Q: The target is a B12-binding domain-containing protein from Firmicutes bacterium ADurb.Bin262: MAEDINGYFKAVSQRLARFDRDATVEFCLGLLEDGKVTVAVLYEQILAPALNAITIARADEDRLIWQEHAMTSIVRSVIECARPYVLKERDALGNAGKAGRVILVCPEDEYHELGIRMGADFYTIAGFEALFIGANTPRVNILSAVEQLKPDVVNIGVSNFLHLVALKKIIAALRDDLAPGIAITVSGSAFSRTGMDAAEFGADNILNTFEDIAAFGRNRYETGI

The starting minibinder is: GKMTPKEKELMKQGKKLYEKVKKKVLKENMTPLEAMRLILSYVDEYSDKPAVYVLENIMKLLQ

Predicted structure:
């Protein structure tokens, strides 16, 4: 089990280190097709760690940032190609149509979108109709999207702790304008180090893992929300 | 280059808030997390840029 995951991590990391998009996509989709991993295991135990390890290793070398960008682009391709497996897992769980609509967004100046794209797929598996709006989205546009799309959940992703300022203001504005039934969830690496509760931002939940999102979905359709 | 009147006002707000927060953080020997909570408690009172300026510089101070 753990040894198998470690082997998959190594194989993906080797392909990423060569910047080989086709080999990386083929290997990852093969794992899903063969039932070796779930989407959540692929994302959380293989892809994210492979990128995080590279990010730490490259932090001090300004001229090598392109390598991280290229590897991120390849992982994004894997995520996009994984969509049929996301839907298959949702359907195997009997979750289709159960949990309502979620929109996912990153505020202005927040460009790291892979985590929230992965989150959108986790919401889908959990039974939500999930729409990722985009990274680097100004407050006015977030409010406009909520007003037009009338989601049941708004998920805001933040990786840079400096953007917690913007986050708090976005949540306050959503609370002033939202119907009482709309939930606000937050996610991203900015929260893992703070120790702050969701309520400190005016949010309903901090959801960082597939398990967090799946539990959130179950609680909603078990309580009739 | 040249700062607009609005940008000058935002810079003044940021510097004023920074000095207020710095004094309190040092007086109370705050941890970085405590300082972050303090700065975030002021967010509704200030534009984003002054609050971000203070957050960034206080975290540098406590580094």
């Amino acid at each position: 089990m753990a040894e198998d995951i470690n082997g998959y991590f190594k194989a993906v990391s080797q392909r990423l280190a060569r910047f080989d998009r086709d080999a990386t996509v083929e290997f990852c989709l093969g794992l899903l097709e063969d039932g070796k991993v779930t989407v959540a295991v692929l994302y959380e135990q293989i892809l994210a760690p492979a990128l995080n390890a590279i990010t730490i290793a490259r932090a001090d070398e300004d001229r090598l940032i392109w390598q991280e960008h290229a590897m991120t682009s390849i992982v994004r391709s894997v995520i996009e190609c994984a969509r049929p497996y996301v839907l298959k897992e949702r359907d195997a769980l009997g979750n289709a149509g159960k949990a309502g609509r979620v929109i996912l967004v990153c505020p202005e100046d927040e460009y790291h979108e892979l985590g929230i794209r992965m989150g959108a797929d986790f919401y889908t598996i959990a039974g939500f109709e999930a729409l990722f709006i985009g990274a680097n989205t100004p407050r006015v546009n977030i409010l406009s999207a909520v007003e037009q799309l009338k989601p049941d959940v708004v998920n805001i992703g933040v990786s840079n702790f400096l953007h917690l300022v913007a986050l708090k203001k976005i949540i306050a504005a959503l609370r002033d304008d939202l119907a009482p039934g709309i939930a606000i969830t937050v996610s991203g690496s900015a929260f893992s180090r703070t120790g702050m509760d969701a309520a400190e931002f005016g949010a309903d939940n901090i959801l960082n893992t597939f398990e967090d999102i799946a539990a959130f979905g179950r609680n909603r359709y078990e309580t009739g929300i | 280059g040249k700062m607009t009147p609005k940008e000058k006002e935002l810079m003044k707000q940021g510097k004023k808030l920074y000095e207020k927060v710095k004094k309190k953080v040092l007086k109370e020997n705050m941890t970085p997390l405590e300082a972050m909570r303090l700065i975030l408690s002021y967010v509704d009172e200030y534009s984003d840029k002054p609050a971000v300026y203070v957050l960034e510089n206080i975290m540098k101070l406590l580094q």

A: All structures and outcomes here are computed predictions, not measurements.

Q: Is the V52A mutant predicted to be the better binder?

A: No, predicted worse. The binder's V52 rests against target V165, and alanine may be too short to replace it. The mutant has no reliable placement on the target.

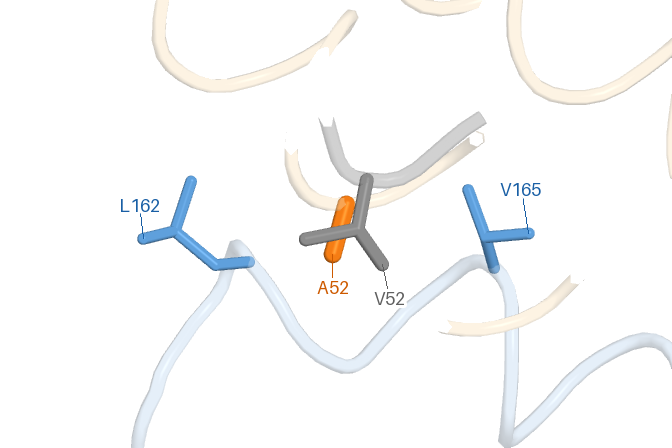
V52A beside target L162 and V165, with the old side chain gray, the new one orange and target residues blue. Here and below, any dashes link polar atoms that lie close in one sampled model; only those that persist from model to model count as bonds in the text.

Q: Is A51V harmful or helpful to the complex?

A: Very helpful, as modelled, and it becomes the parent sequence for further edits. Both residues meet target V165 from the binder's third helix, but valine probably covers that hydrophobic side chain more fully. The gain comes despite a lost salt bridge between binder D48 and target R139.

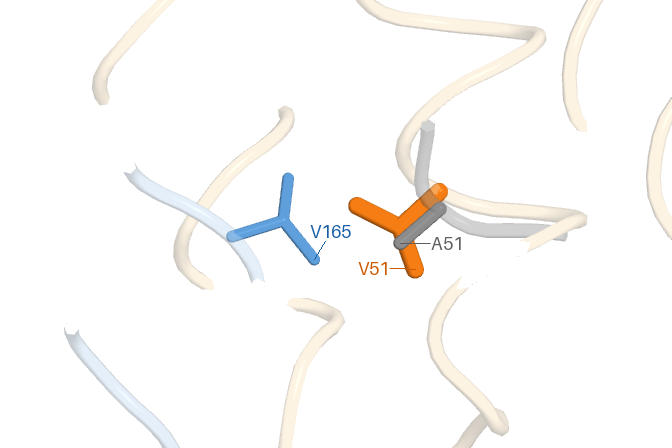
A51V beside target V165.

Q: Quick check on L33R: gain, loss, or wash?

A: A predicted wash, so leucine stays. This second-helix position gives up contact with target M196, instead touching G195 and hydrogen-bonding to the T194 backbone. Those changes may offset each other.

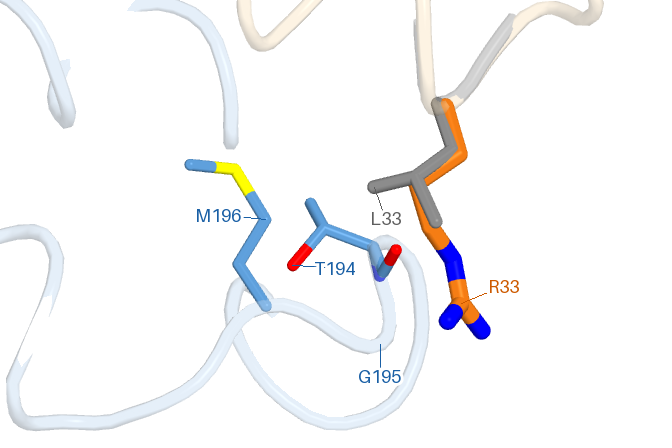
L33R beside target T194, G195 and M196.

Q: Do V43P, E56D and M59G together make a better binder?

A: No, predicted far worse, with no dependable bound arrangement. In the parent sequence, V43 meets target V165, K168 and K169, E56 meets L162, and M59 meets F161. Proline and glycine could each destabilize a helix, but no edit can be singled out.

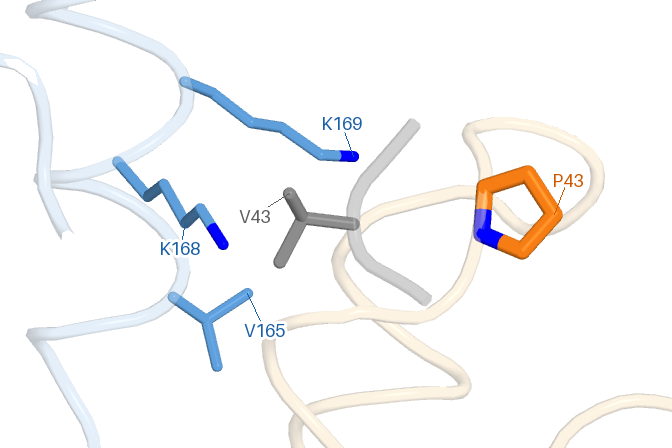
V43P overlaid on the parent sequence's pose, beside target V165, K168 and K169.

Q: Does V51W harm or help?

A: It is predicted to harm. Tryptophan touches target V165 just as valine does, so the contacts don't explain the drop. Its rings may be too bulky here.

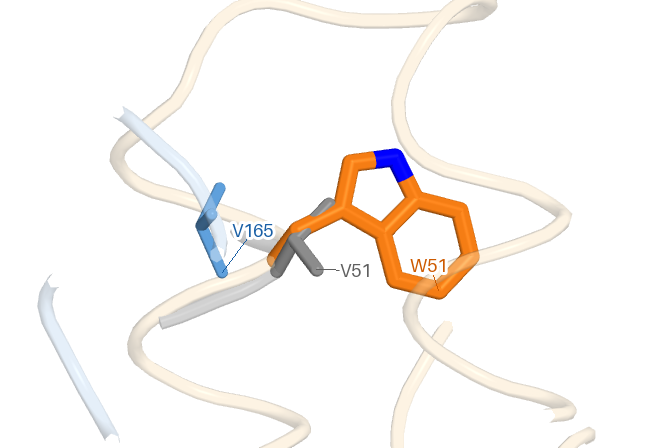
V51W beside target V165.

Q: M36T, V51Y and E56L: gain, loss, or wash?

A: A large predicted loss. In the parent sequence, M36 lies against target F161 and T194, V51 against V165, and E56 against L162. The mutant cannot be placed with confidence. Tyrosine may fit poorly, as tryptophan seems to, but its effect isn't isolated.

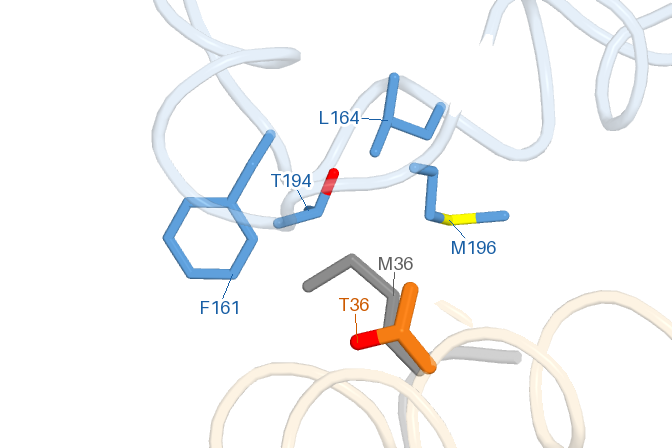
M36T beside target F161, L164, T194 and M196.

Q: Is a mutant with L33R, M36T and V52E expected to bind better?

A: Yes, predicted better, and all three enter the parent sequence. The binder's R33 trades target M196 for salt bridges with D197 and E200 and a hydrogen bond to the G195 backbone. Binder T36 keeps target T194 and exchanges F161 for M196, while binder E52 keeps V165 and adds L162. The binder's L40 loses its contact with target L164 and its backbone hydrogen bond to K168. Since L33R alone is neutral, the gain appears to need at least one of its companions.

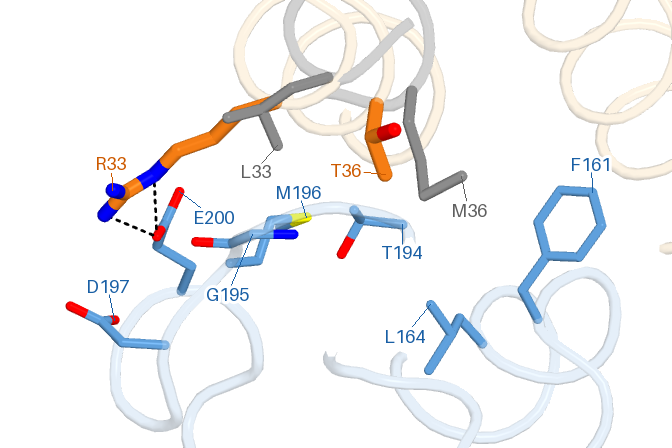
L33R and M36T beside target F161, T194, G195, M196, D197 and E200.

Q: Is E52N harmful or helpful?

A: Very harmful in the prediction, leaving no convincing docked position. The binder's E52 lies against target L162 and V165, probably using its methylene groups. Asparagine, like alanine, offers less hydrocarbon than glutamate or valine, though the lost charge may also matter.

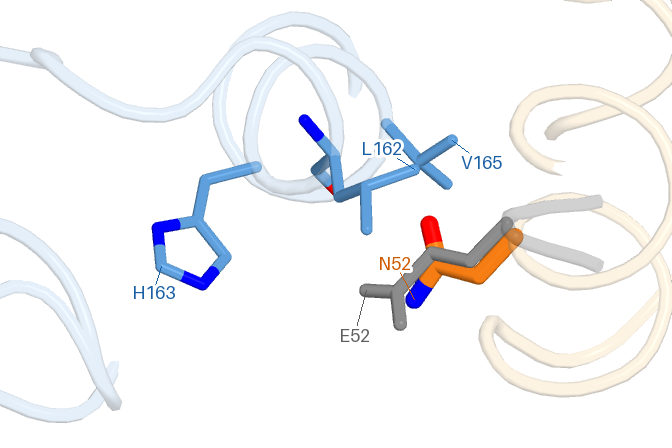
E52N beside target L162, H163 and V165.

Q: Where do R33A, L55E and E56Y land: gain, loss, or wash?

A: A large computed loss, with the binding position uncertain. Alanine cannot form arginine's salt bridges to target D197 and E200. L55E puts charge where the third helix covers target F161 and L162, and E56Y alters another contact with L162. Any of these could contribute.

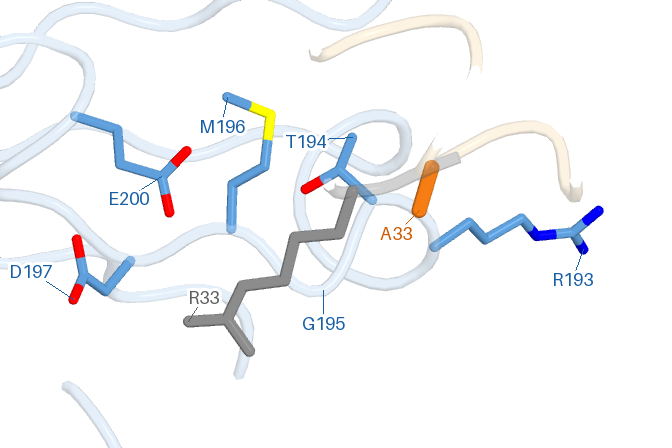
R33A beside target T194, G195, D197 and E200.

Q: Is L55H predicted to improve binding?

A: No, predicted far worse. Histidine keeps target F161 but loses L162. The binder's E52 also loses L162, and its L40 shifts from target M196 to L164. A polar ring seems a poor substitute for leucine on this hydrophobic patch.

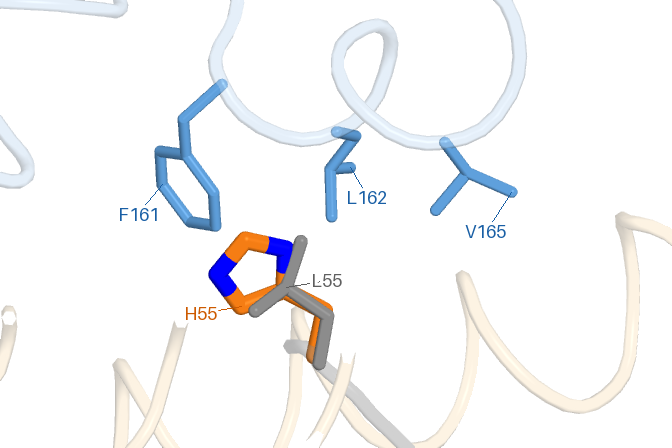
L55H beside target F161, L162 and V165.

Q: Does R33G help or harm the complex?

A: It does considerable predicted harm. Glycine only grazes target T194, losing the salt bridges to D197 and E200 and the hydrogen bond to G195. Given that leucine matches arginine in an earlier parent sequence, lost packing or a looser helix may matter alongside charge.

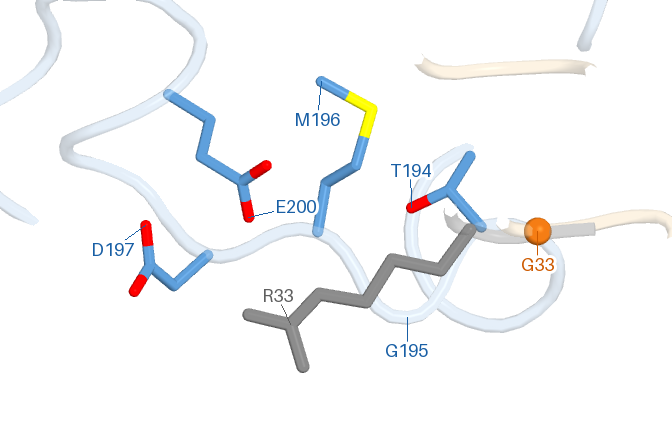
R33G beside target T194, G195, D197 and E200.

Q: Quick check on L40M, D48S and E56N: gain, loss, or wash?

A: A predicted loss. The binder's M40 adds target L164 and K168 to leucine's contacts with V165, M196 and F201, and its N56 retains L162. However, D48S removes a salt bridge to target K169 and leaves only glancing contacts. Binder V43 also loses target V165, and binder E52 loses L162. The missing salt bridge is a plausible cause, untested alone.

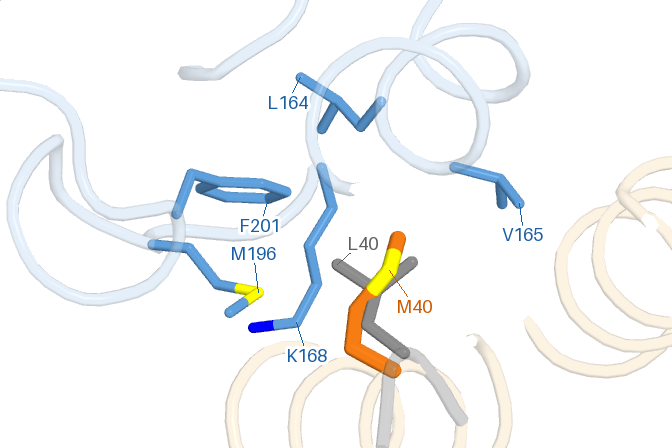
L40M beside target L164, V165, K168, M196 and F201.

Q: Do L40Q, L55F and E56R give a better binder?

A: No, predicted far worse, and no trustworthy pose emerges. In the parent sequence, L40 meets target V165, M196 and F201, L55 meets F161 and L162, and E56 meets L162. Glutamine may be too polar or phenylalanine too large, but their effects can't be separated from arginine's.

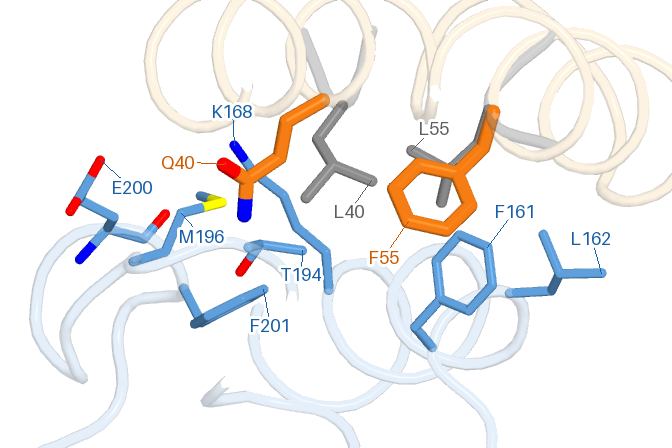
L40Q and L55F overlaid on the parent sequence's pose, beside target F161, L162, M196 and F201.

Q: Is E56K helpful or harmful?

A: Neither; it is predicted to be roughly neutral, and glutamate stays. Both side chains lean on target L162, suggesting that the sign of the charge matters little here.

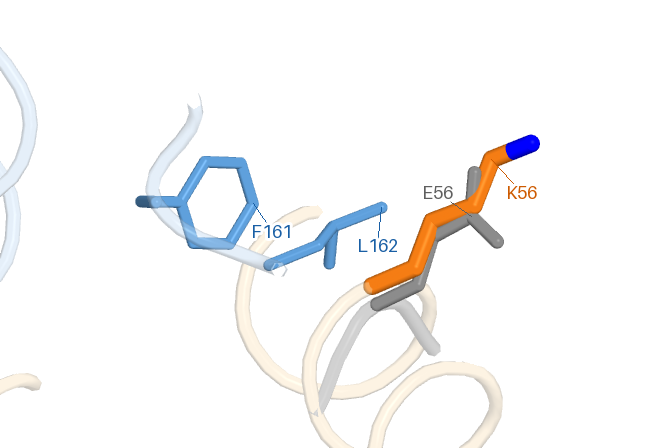
E56K beside target F161 and L162.

Q: And V51L: gain, loss, or wash?

A: A predicted gain, which joins the parent sequence. Leucine still meets target V165, perhaps more snugly with its longer reach. The binder's R33 picks up target M196, while its V43 loses contact with V165 and a backbone hydrogen bond to K169.

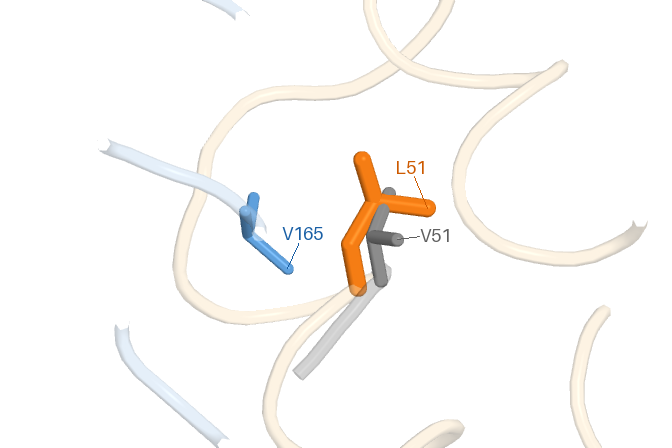
V51L beside target V165.

Q: Is the L51F mutant predicted to bind better?

A: No, predicted far worse. Phenylalanine keeps target V165, but binder V43 loses target K168, and the binder's loop residue Y46 loses its backbone hydrogen bond to K169. The rigid ring may push that neighbouring stretch away.

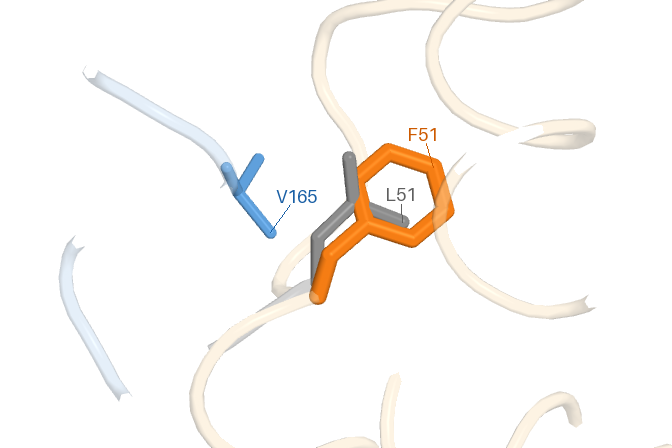
L51F beside target V165.

Q: Which design comes out best overall?

A: The one carrying L33R, M36T, A51L and V52E. It has a confidently modelled interface and is predicted to be far better than the start: GKMTPKEKELMKQGKKLYEKVKKKVLKENMTPREATRLILSYVDEYSDKPLEYVLENIMKLLQ

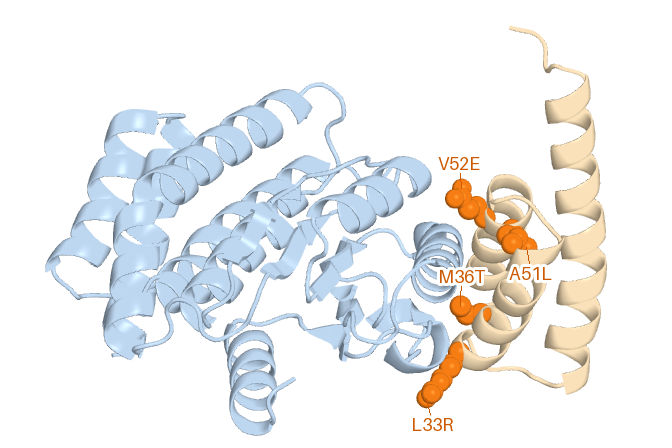
The whole final complex, with the target pale blue, the binder pale orange and the side chains changed by L33R, M36T, A51L and V52E as orange spheres.

Q: What does this target want from a binder?

A: The predictions favor aliphatic side chains over the target's hydrophobic face: binder L51 on V165, L55 on F161 and L162, and L40 on V165, M196 and F201. The binder's T36, E52 and M59 extend that coverage. Evidence is clearest at position 51, whereas positions 36, 40 and 59 change only alongside other edits.

Around that core, the favored design pairs opposite charges: binder R33 with target D197 and E200, R37 with E200, D48 with K169, and K49 with D109. Binder position 56 accepts glutamate or lysine. The predictions argue against aromatic rings at 51, alanine or asparagine at 52, histidine at 55 and glycine at 33.